# Side-chain requirements of a nanobody against a DUF3240 protein

The target was a DUF3240 domain-containing protein from Chromatiales, and the sequence used may represent only one of its domains. The binding site combined an exposed helical surface with neighbouring loops and a charged strand residue. The binder was a nanobody (VHH) of 112 residues, numbered sequentially along the chain rather than by an antibody scheme. All structures and binding effects described here were computed, not measured, and may be mistaken.

Target sequence: MNATRLDDIQEEENEALLTLVLPPALSDMLVDWLLEQPEVEGFISLPVNGHGGSEHSMSAAEKVAGYRKGWMVQTHMPQKAACELLGRLKQQFRGSDVHYWMMPLIVGGHLE

Starting nanobody: EVQLVESGGGLVQAGGSLRLSCVASGISLGLSALAWYRQPPGNERDWVATILNGMTGYADSVKGRFTVSRDNAKNTLYLQMNSLEPEDTATYYCWDSKGDIWGQGTLVTVSS

Predicted structure:
Amino acid sequence: MNATRLDDIQEEENEALLTLVLPPALSDMLVDWLLEQPEVEGFISLPVNGHGGSEHSMSAAEKVAGYRKGWMVQTHMPQKAACELLGRLKQQFRGSDVHYWMMPLIVGGHLE
Amino acid sequence: EVQLVESGGGLVQAGGSLRLSCVASGISLGLSALAWYRQPPGNERDWVATILNGMTGYADSVKGRFTVSRDNAKNTLYLQMNSLEPEDTATYYCWDSKGDIWGQGTLVTVSS
């Protein structure tokens, strides 16, 4: 099949996967904010357990378990759009303890 | 030395109102995500409300009855609780994301 098709995807616009990890206290607020952003066509979210980090942030149950509960959001878009979204996220959620990273996405789609 | 001190708890009859305060020292609340949690007797700490940069979020169980706010000049977080129900009985804690710290709690008891 199609090395040319993959090259076209990479050449035209590289997609990035933006991952956000946040305290559960911020999950509804962040989700509502993301739904208002034009670059976001959709995202997925899931509960996660955070390991390593400050014990001061942990509830008594979390200190016993050795991890802290968090919420992870993933969404992808063209890399330039992700950087612009991230800039606004940094301003709006400054002070929030939201962690983020991006990874290049080789290809994405859905099957009709 | 960074401290959060909750106050305003007490005994109130169902249908009543209380306003909780959380005063911070050693840290400025103006740049943080701030939240209220509550721990019912014998249960885990549950999220109640969050405020960040003018955005607010509430747990479904308190929407329409509780209002979170802050006064940056007084370095104080507030929780106005109206239409209180016996299920709201709990120790209420404030949380600050930037210092990643908790207060010692204030007890609210709602009698039927």

In the starting model, the nanobody's framework, CDR2 and CDR3 gathered around target Ala25. CDR2 also covered target Met29, Gln92 and Phe93, while CDR3 reached target Gly95, Ser57 and Arg68. Every mutation below was in the binder, and each candidate was built from and compared with the current lead, the best design up to that point.

## The target's loops

The first candidate carried p.Leu31Glu + p.Asp100Asn. Leu31, in CDR1, had grazed target Arg94 and Gly95, while Asp100, in CDR3, had lain against target Ser57, hydrogen-bonded to it and formed a salt bridge with target Arg68. The candidate was expected to be a stronger binder and became the current lead. Glu31 only brushed Gly95, and Asn100 gave up the salt bridge but stayed against Ser57, bonding to its backbone. These contacts did not explain the gain, and neither mutation could be credited alone.

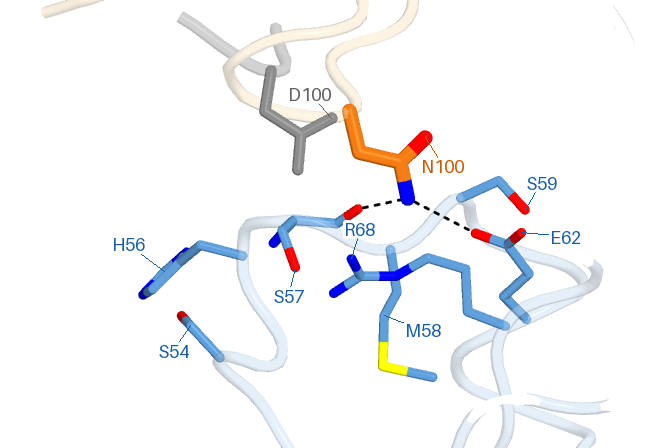
Binder p.Asp100Asn beside target Ser57, Glu62 and Arg68, with the old side chain in gray, the new one in orange and target residues in blue. The close-ups each come from a single predicted structure, whose polar contacts are dashed; the text goes by what most predictions agree on, which may be fewer bonds.

In the current lead, Asn53 of CDR2 hydrogen-bonded to the backbone of target Gln92 and Arg94. The mutation p.Asn53Ala was predicted to be severely damaging. No reliable bound arrangement emerged, probably because a methyl group could neither make those bonds nor reach far enough to replace them with packing.

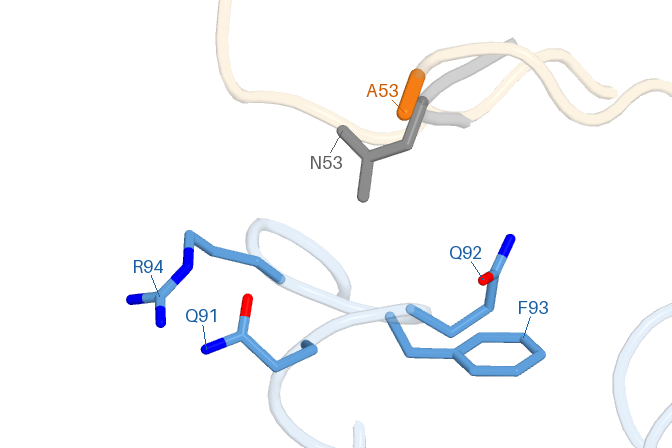
Binder p.Asn53Ala with target Gln92, Phe93 and Arg94.

## CDR2 and the helical face

The mutation p.Gly57Lys added a long, positively charged side chain where the binder had only skimmed target Met29. It was predicted to be advantageous and was carried forward. Lys57 lay along target Asp28, Met29 and Asp32 and formed a salt bridge with Asp32. Lysine probably suited this patch because its hydrocarbon stem could cover methionine while its amine met an acidic neighbour.

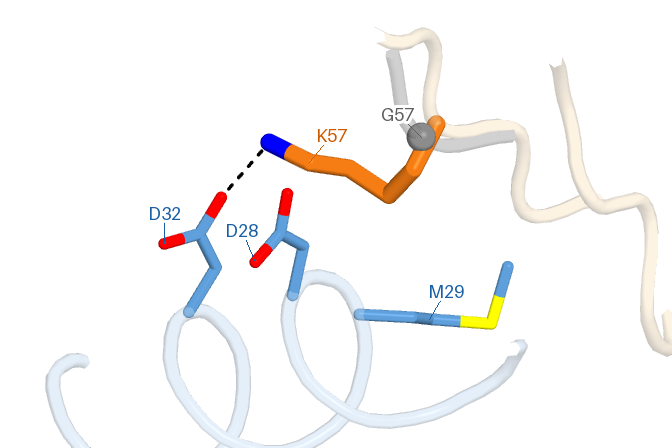
Binder p.Gly57Lys with target Asp28, Met29 and Asp32.

Binder Thr50 rested against target Ala25 and Met29 and hydrogen-bonded to the Ala25 backbone. With p.Thr50Ile, the candidate was expected to be a much weaker binder. Isoleucine retained both packing partners but had no hydroxyl for the bond. A backbone polar group was probably left unsatisfied beside a bulkier, nonpolar side chain.

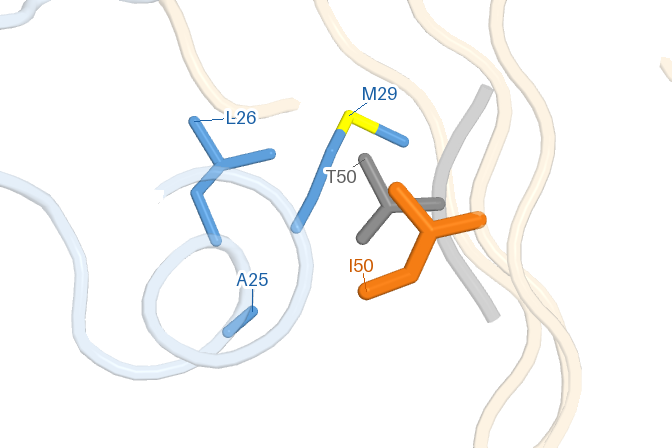
Binder p.Thr50Ile with target Ala25, Leu26 and Met29.

The pair p.Leu52Gln + p.Asn53Asp altered the leucine that covered target Met29 and Phe93 and the asparagine that bonded to the backbone of target Gln92 and Arg94. It was predicted to be highly damaging, and the complex could not be modelled with confidence. Glutamine may have been too polar for the hydrophobic patch, and aspartate cannot normally donate hydrogen bonds as an amide does. Either could have been responsible.

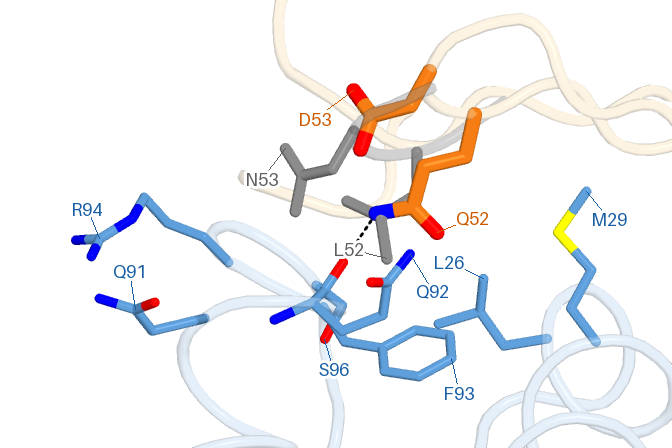
Binder p.Leu52Gln + p.Asn53Asp with target Met29, Gln92, Phe93 and Arg94.

Next came p.Leu34Asn + p.Asn53His. Leu34, in CDR1, had no persistent target contact, whereas Asn53 held the backbone of target Gln92 and Arg94. Expected to be a stronger binder, this candidate became the current lead. Asn34 likewise made no lasting contact, and His53 kept only the bond to Arg94. Elsewhere, binder Ser97 gained packing against target Ser96, and Asn100 gained hydrogen bonds to target Glu62 and the Ser57 backbone, although binder Ala33 lost a backbone bond with target Gly95. The benefit may have come from a small resettling of the interface, to which either mutation could have contributed.

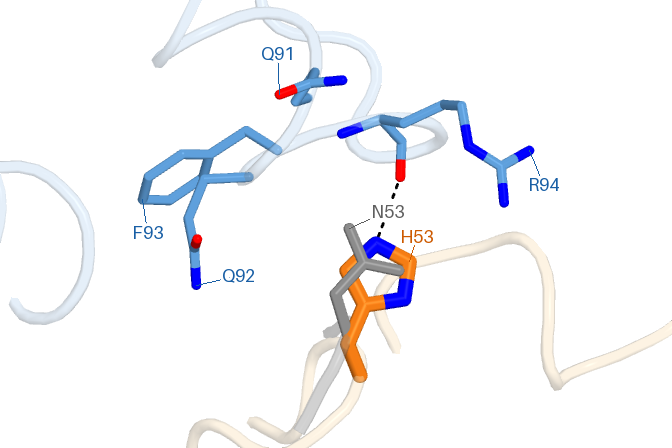
Binder p.Asn53His with target Gln92, Phe93 and Arg94.

The mutation p.Thr56Met lengthened a CDR2 residue that made only glancing contact with target Met29. It was predicted to be tolerated, without a gain, and was not retained. Met56 came no more firmly into contact, suggesting a peripheral position, and binder Trp102 lost its packing against target Ser59.

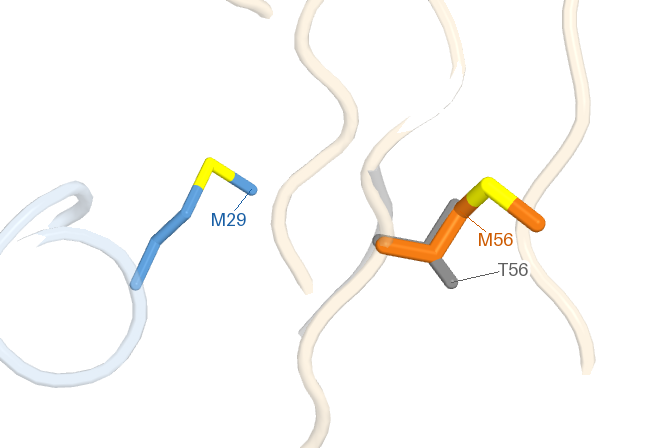
Binder p.Thr56Met with target Met29.

## Around target Pro23 and Gly95

In p.His53Tyr + p.Ser97Thr, the histidine being replaced had bonded to the target Arg94 backbone, and the CDR3 serine had bonded to the target Gly95 backbone while touching Ser96. This candidate was expected to be a weaker binder. Tyr53 kept the bond and also leaned on Arg94, while Thr97 stayed against Ser96 and moved its bond to that residue's backbone. The added methyl may have displaced the hydroxyl from a better position, although tyrosine could not be excluded as the cause.

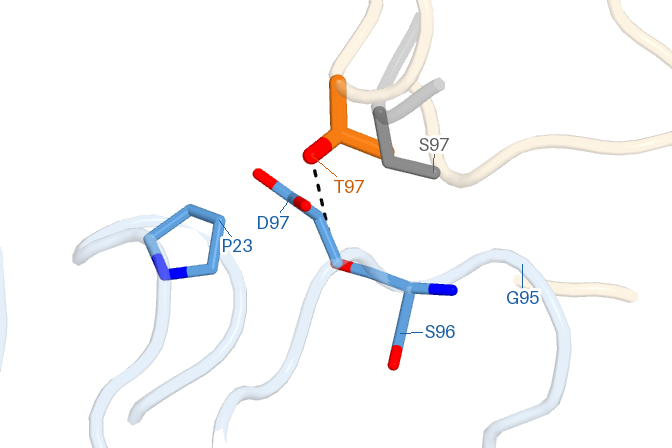
Binder p.Ser97Thr with target Pro23, Gly95, Ser96 and Asp97.

Binder Ser32 lay at the fringe of target Gly95, and binder Trp95 covered target Pro23 and Ala25. Replacing both through p.Ser32Asp + p.Trp95Pro was predicted to be very damaging. Asp32 remained marginal, and Pro95 had no consistent target contact. Binder Ala33 regained its backbone bond with Gly95 but left target Leu26, and binder Tyr37 lost both its packing and its hydrogen bond with Ala25. Removal of the broad indole ring, perhaps with backbone distortion from proline, was the likelier cause, though it was not tested alone.

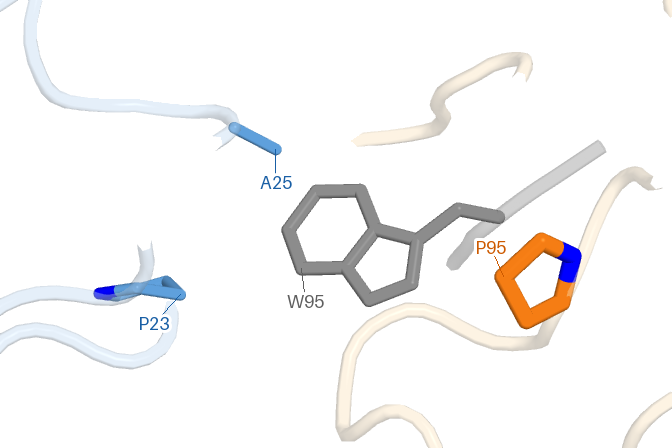
Binder p.Trp95Pro with target Pro23 and Ala25.

Another candidate, p.Ser97Lys + p.Gly99Val, changed the serine engaging target Gly95 and Ser96 together with a CDR3 glycine that lightly touched target Ser57. It was expected to be a far weaker binder and gave no dependable bound model. Lysine may have been too long for the serine's place, or valine may have restricted a turn that needed glycine.

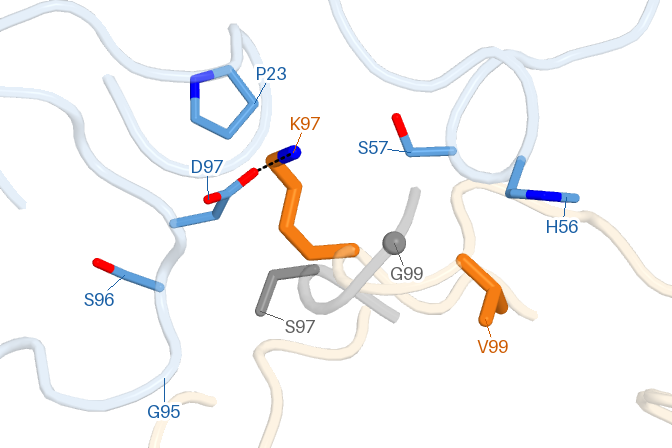
Binder p.Ser97Lys + p.Gly99Val with target Ser57, Gly95, Ser96 and Asp97.

## Beside target Ala25, Met29 and Phe93

The mutations p.Thr50Ser + p.Ile51Asn affected the threonine that bonded to target Ala25 and lay against Ala25 and Met29, along with a neighbour lacking stable target contact. They were predicted to be tolerated, leaving the current lead unchanged. Ser50 lost the packing but preserved the backbone bond, and Asn51 just reached Met29. Set beside the isoleucine result, this suggested that the hydroxyl mattered more at position 50 than nonpolar bulk.

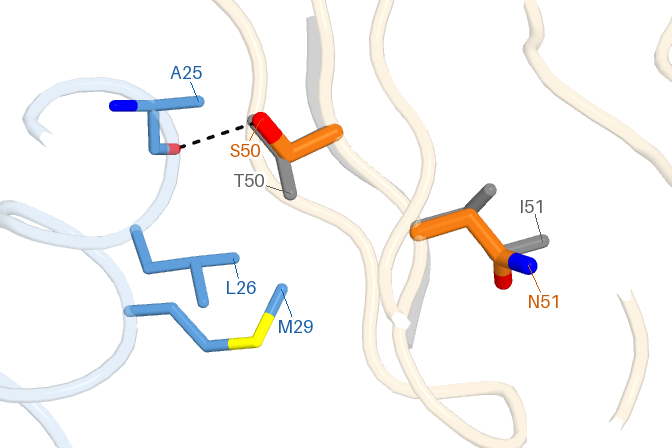
Binder p.Thr50Ser + p.Ile51Asn with target Ala25, Leu26 and Met29.

On its own, p.Ser32Thr added a methyl group to the CDR1 residue that brushed target Gly95. The candidate was expected to bind about as well as the current lead and was set aside. Thr32 made the same faint contact, so the methyl apparently found little to engage.

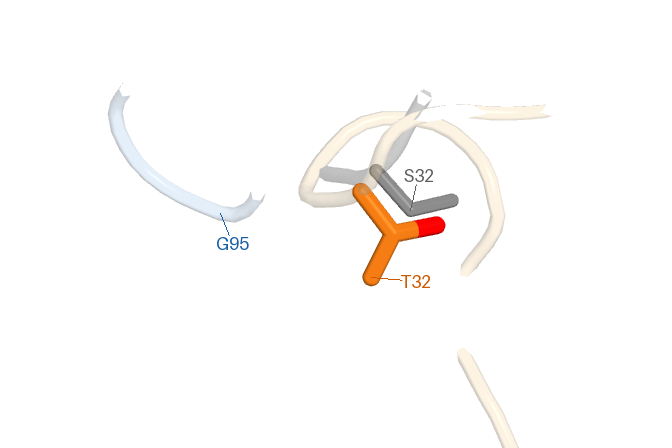
Binder p.Ser32Thr with target Gly95.

Binder Met55, in CDR2, nestled against target Met29, Gln92 and Phe93, while binder Gly99 skimmed target Ser57. The combination p.Met55Phe + p.Gly99Lys was predicted to be strongly damaging. Phe55 only grazed Met29 and Gln92 and no longer reached Phe93. Lys99 gained nothing, and the adjacent Asn100 lost its bond to the Ser57 backbone and its packing against target Arg68. A rigid ring may have fitted less well than flexible methionine, but disturbance of CDR3 was also plausible.

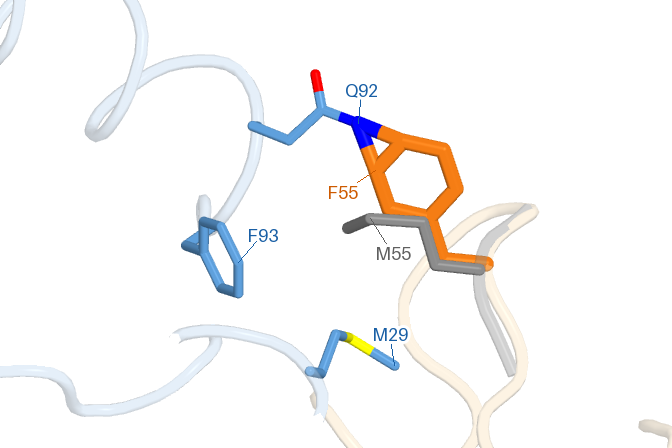
Binder p.Met55Phe with target Met29, Gln92 and Phe93.

## Near target Arg68 and Arg94

The candidate p.Gly54Asp + p.Asn100Asp introduced acidic residues into CDR2 and CDR3. Gly54 had no regular target contact, whereas Asn100 lay against target Ser57 and Arg68 and hydrogen-bonded to Glu62 and the Ser57 backbone. The pair was predicted to be tolerated but was not adopted. Asp54 found no steady partner, and Asp100 exchanged the hydrogen bonds and Ser57 contact for a salt bridge with Arg68, apparently an even trade.

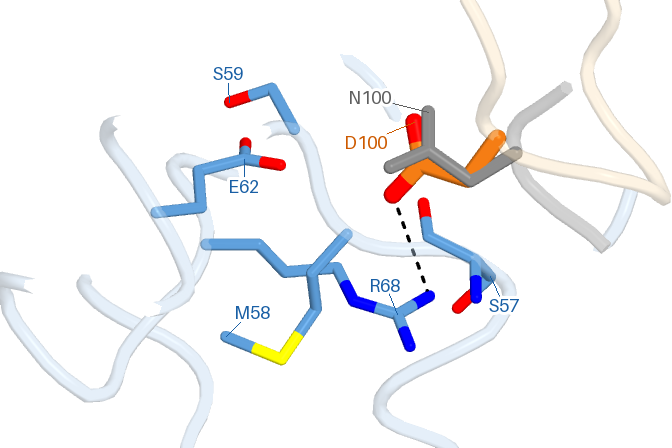
Binder p.Asn100Asp with target Ser57, Glu62 and Arg68.

With p.His53Phe + p.Thr56Ile, nonpolar residues replaced the histidine bonded to the target Arg94 backbone and the threonine bordering target Met29. Predicted binding was essentially unchanged, and the current lead stood. Phe53 rested on Arg94 without a hydrogen bond, while Ile56 remained peripheral. Ring packing could apparently substitute for the bond, an option that alanine had lacked.

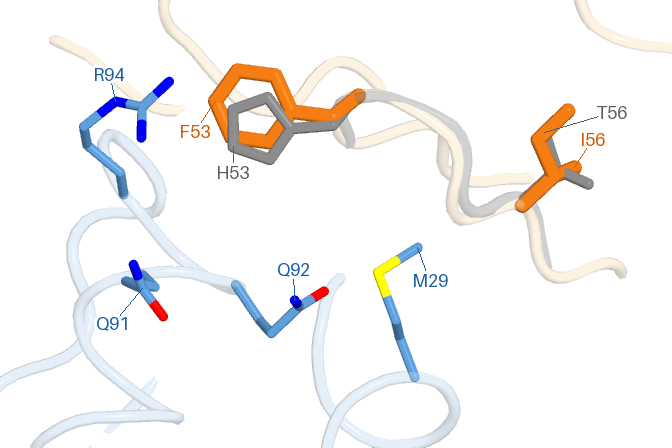
Binder p.His53Phe + p.Thr56Ile with target Met29, Gln92 and Arg94.

The combination p.Thr56Ile + p.Asn100Asp revisited the light contact with target Met29 and the asparagine set among target Ser57, Glu62 and Arg68. It was predicted to be tolerated, with no advantage to carry forward. Ile56 still only brushed Met29. Asp100 lost the hydrogen bonds but lay against Ser57 and paired with Arg68, while binder Trp102 left target Ser59. Amide and acid again seemed interchangeable, which cautioned against attributing the first candidate's gain to Asn100.

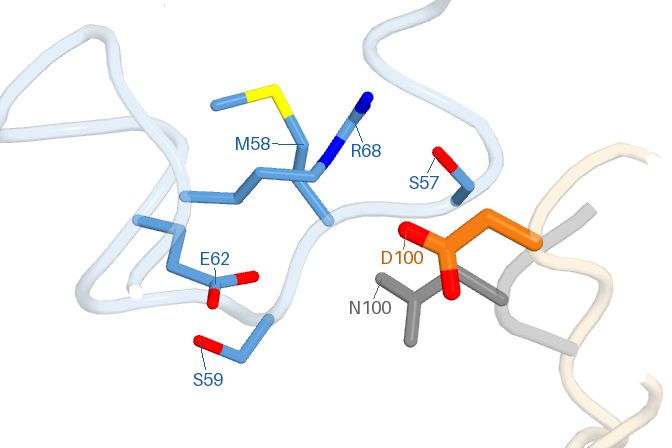
Binder p.Asn100Asp with target Ser57, Ser59, Glu62 and Arg68.

In p.Ser32Leu + p.Met55Val, a larger residue replaced the serine near target Gly95, and a shorter one replaced the methionine spanning target Met29, Gln92 and Phe93. A much weaker binder was expected. Leu32 pressed against target Arg94, Gly95 and Ser96, but Val55 retained only Met29. Binder Glu44 gained a salt bridge with target Lys69, and binder Trp47 reached target Pro24. Meanwhile, binder Ala33, His53 and Lys57 lost, respectively, packing with target Leu26, the bond to Arg94 and packing with Asp32. The nanobody had probably shifted, whether pushed by leucine or less well seated by valine.

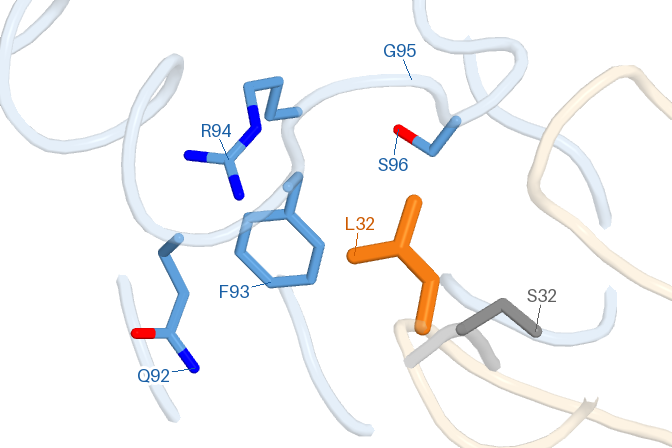
Binder p.Ser32Leu with target Arg94, Gly95 and Ser96, the old binder being laid onto the new pose.

## What the target asked of a binder

The best design overall carried p.Leu31Glu + p.Leu34Asn + p.Asn53His + p.Gly57Lys + p.Asp100Asn. It was expected to be a much stronger binder than the starting nanobody, although its interface was modelled with only moderate confidence.

Final nanobody: EVQLVESGGGLVQAGGSLRLSCVASGISLGESANAWYRQPPGNERDWVATILHGMTKYADSVKGRFTVSRDNAKNTLYLQMNSLEPEDTATYYCWDSKGNIWGQGTLVTVSS

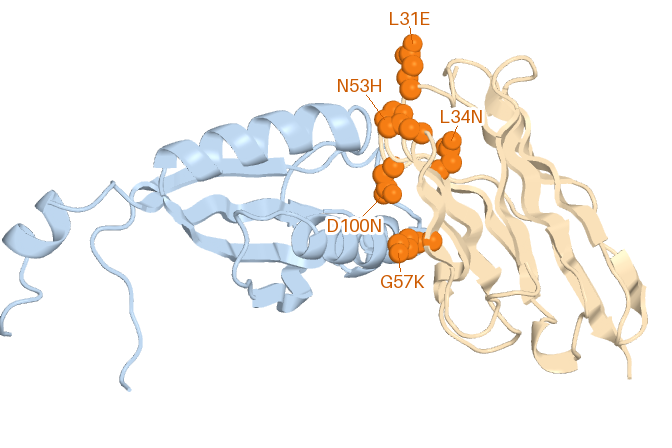
The whole final complex, with the target in pale blue, the binder in pale orange and side chains differing from the start as orange spheres.

The predictions favored a hydrophobic core, with binder Trp95, Tyr37 and Trp47 around target Ala25, and binder Leu52 and Met55 over target Met29 and Phe93. Support for Trp95, Leu52 and Met55 came from paired mutations, and the framework residues were never varied. Single mutations gave the clearest evidence: binder position 50 preferred a small hydroxyl side chain for the Ala25 backbone, position 53 needed enough reach to bond to or pack against target Arg94, and position 57 benefited from lysine facing target Asp32.

In CDR3, the predictions favored keeping Ser97 and Gly99 small and accepted either asparagine or aspartate at position 100. Binder position 56 was permissive, and position 32 accepted threonine. They argued against isoleucine at 50 or alanine at 53 and, less certainly, against a polar residue at 52, a rigid or shortened one at 55, and loss of the ring at 95. New contacts at the rim offered no predicted benefit when they came with the loss of central ones.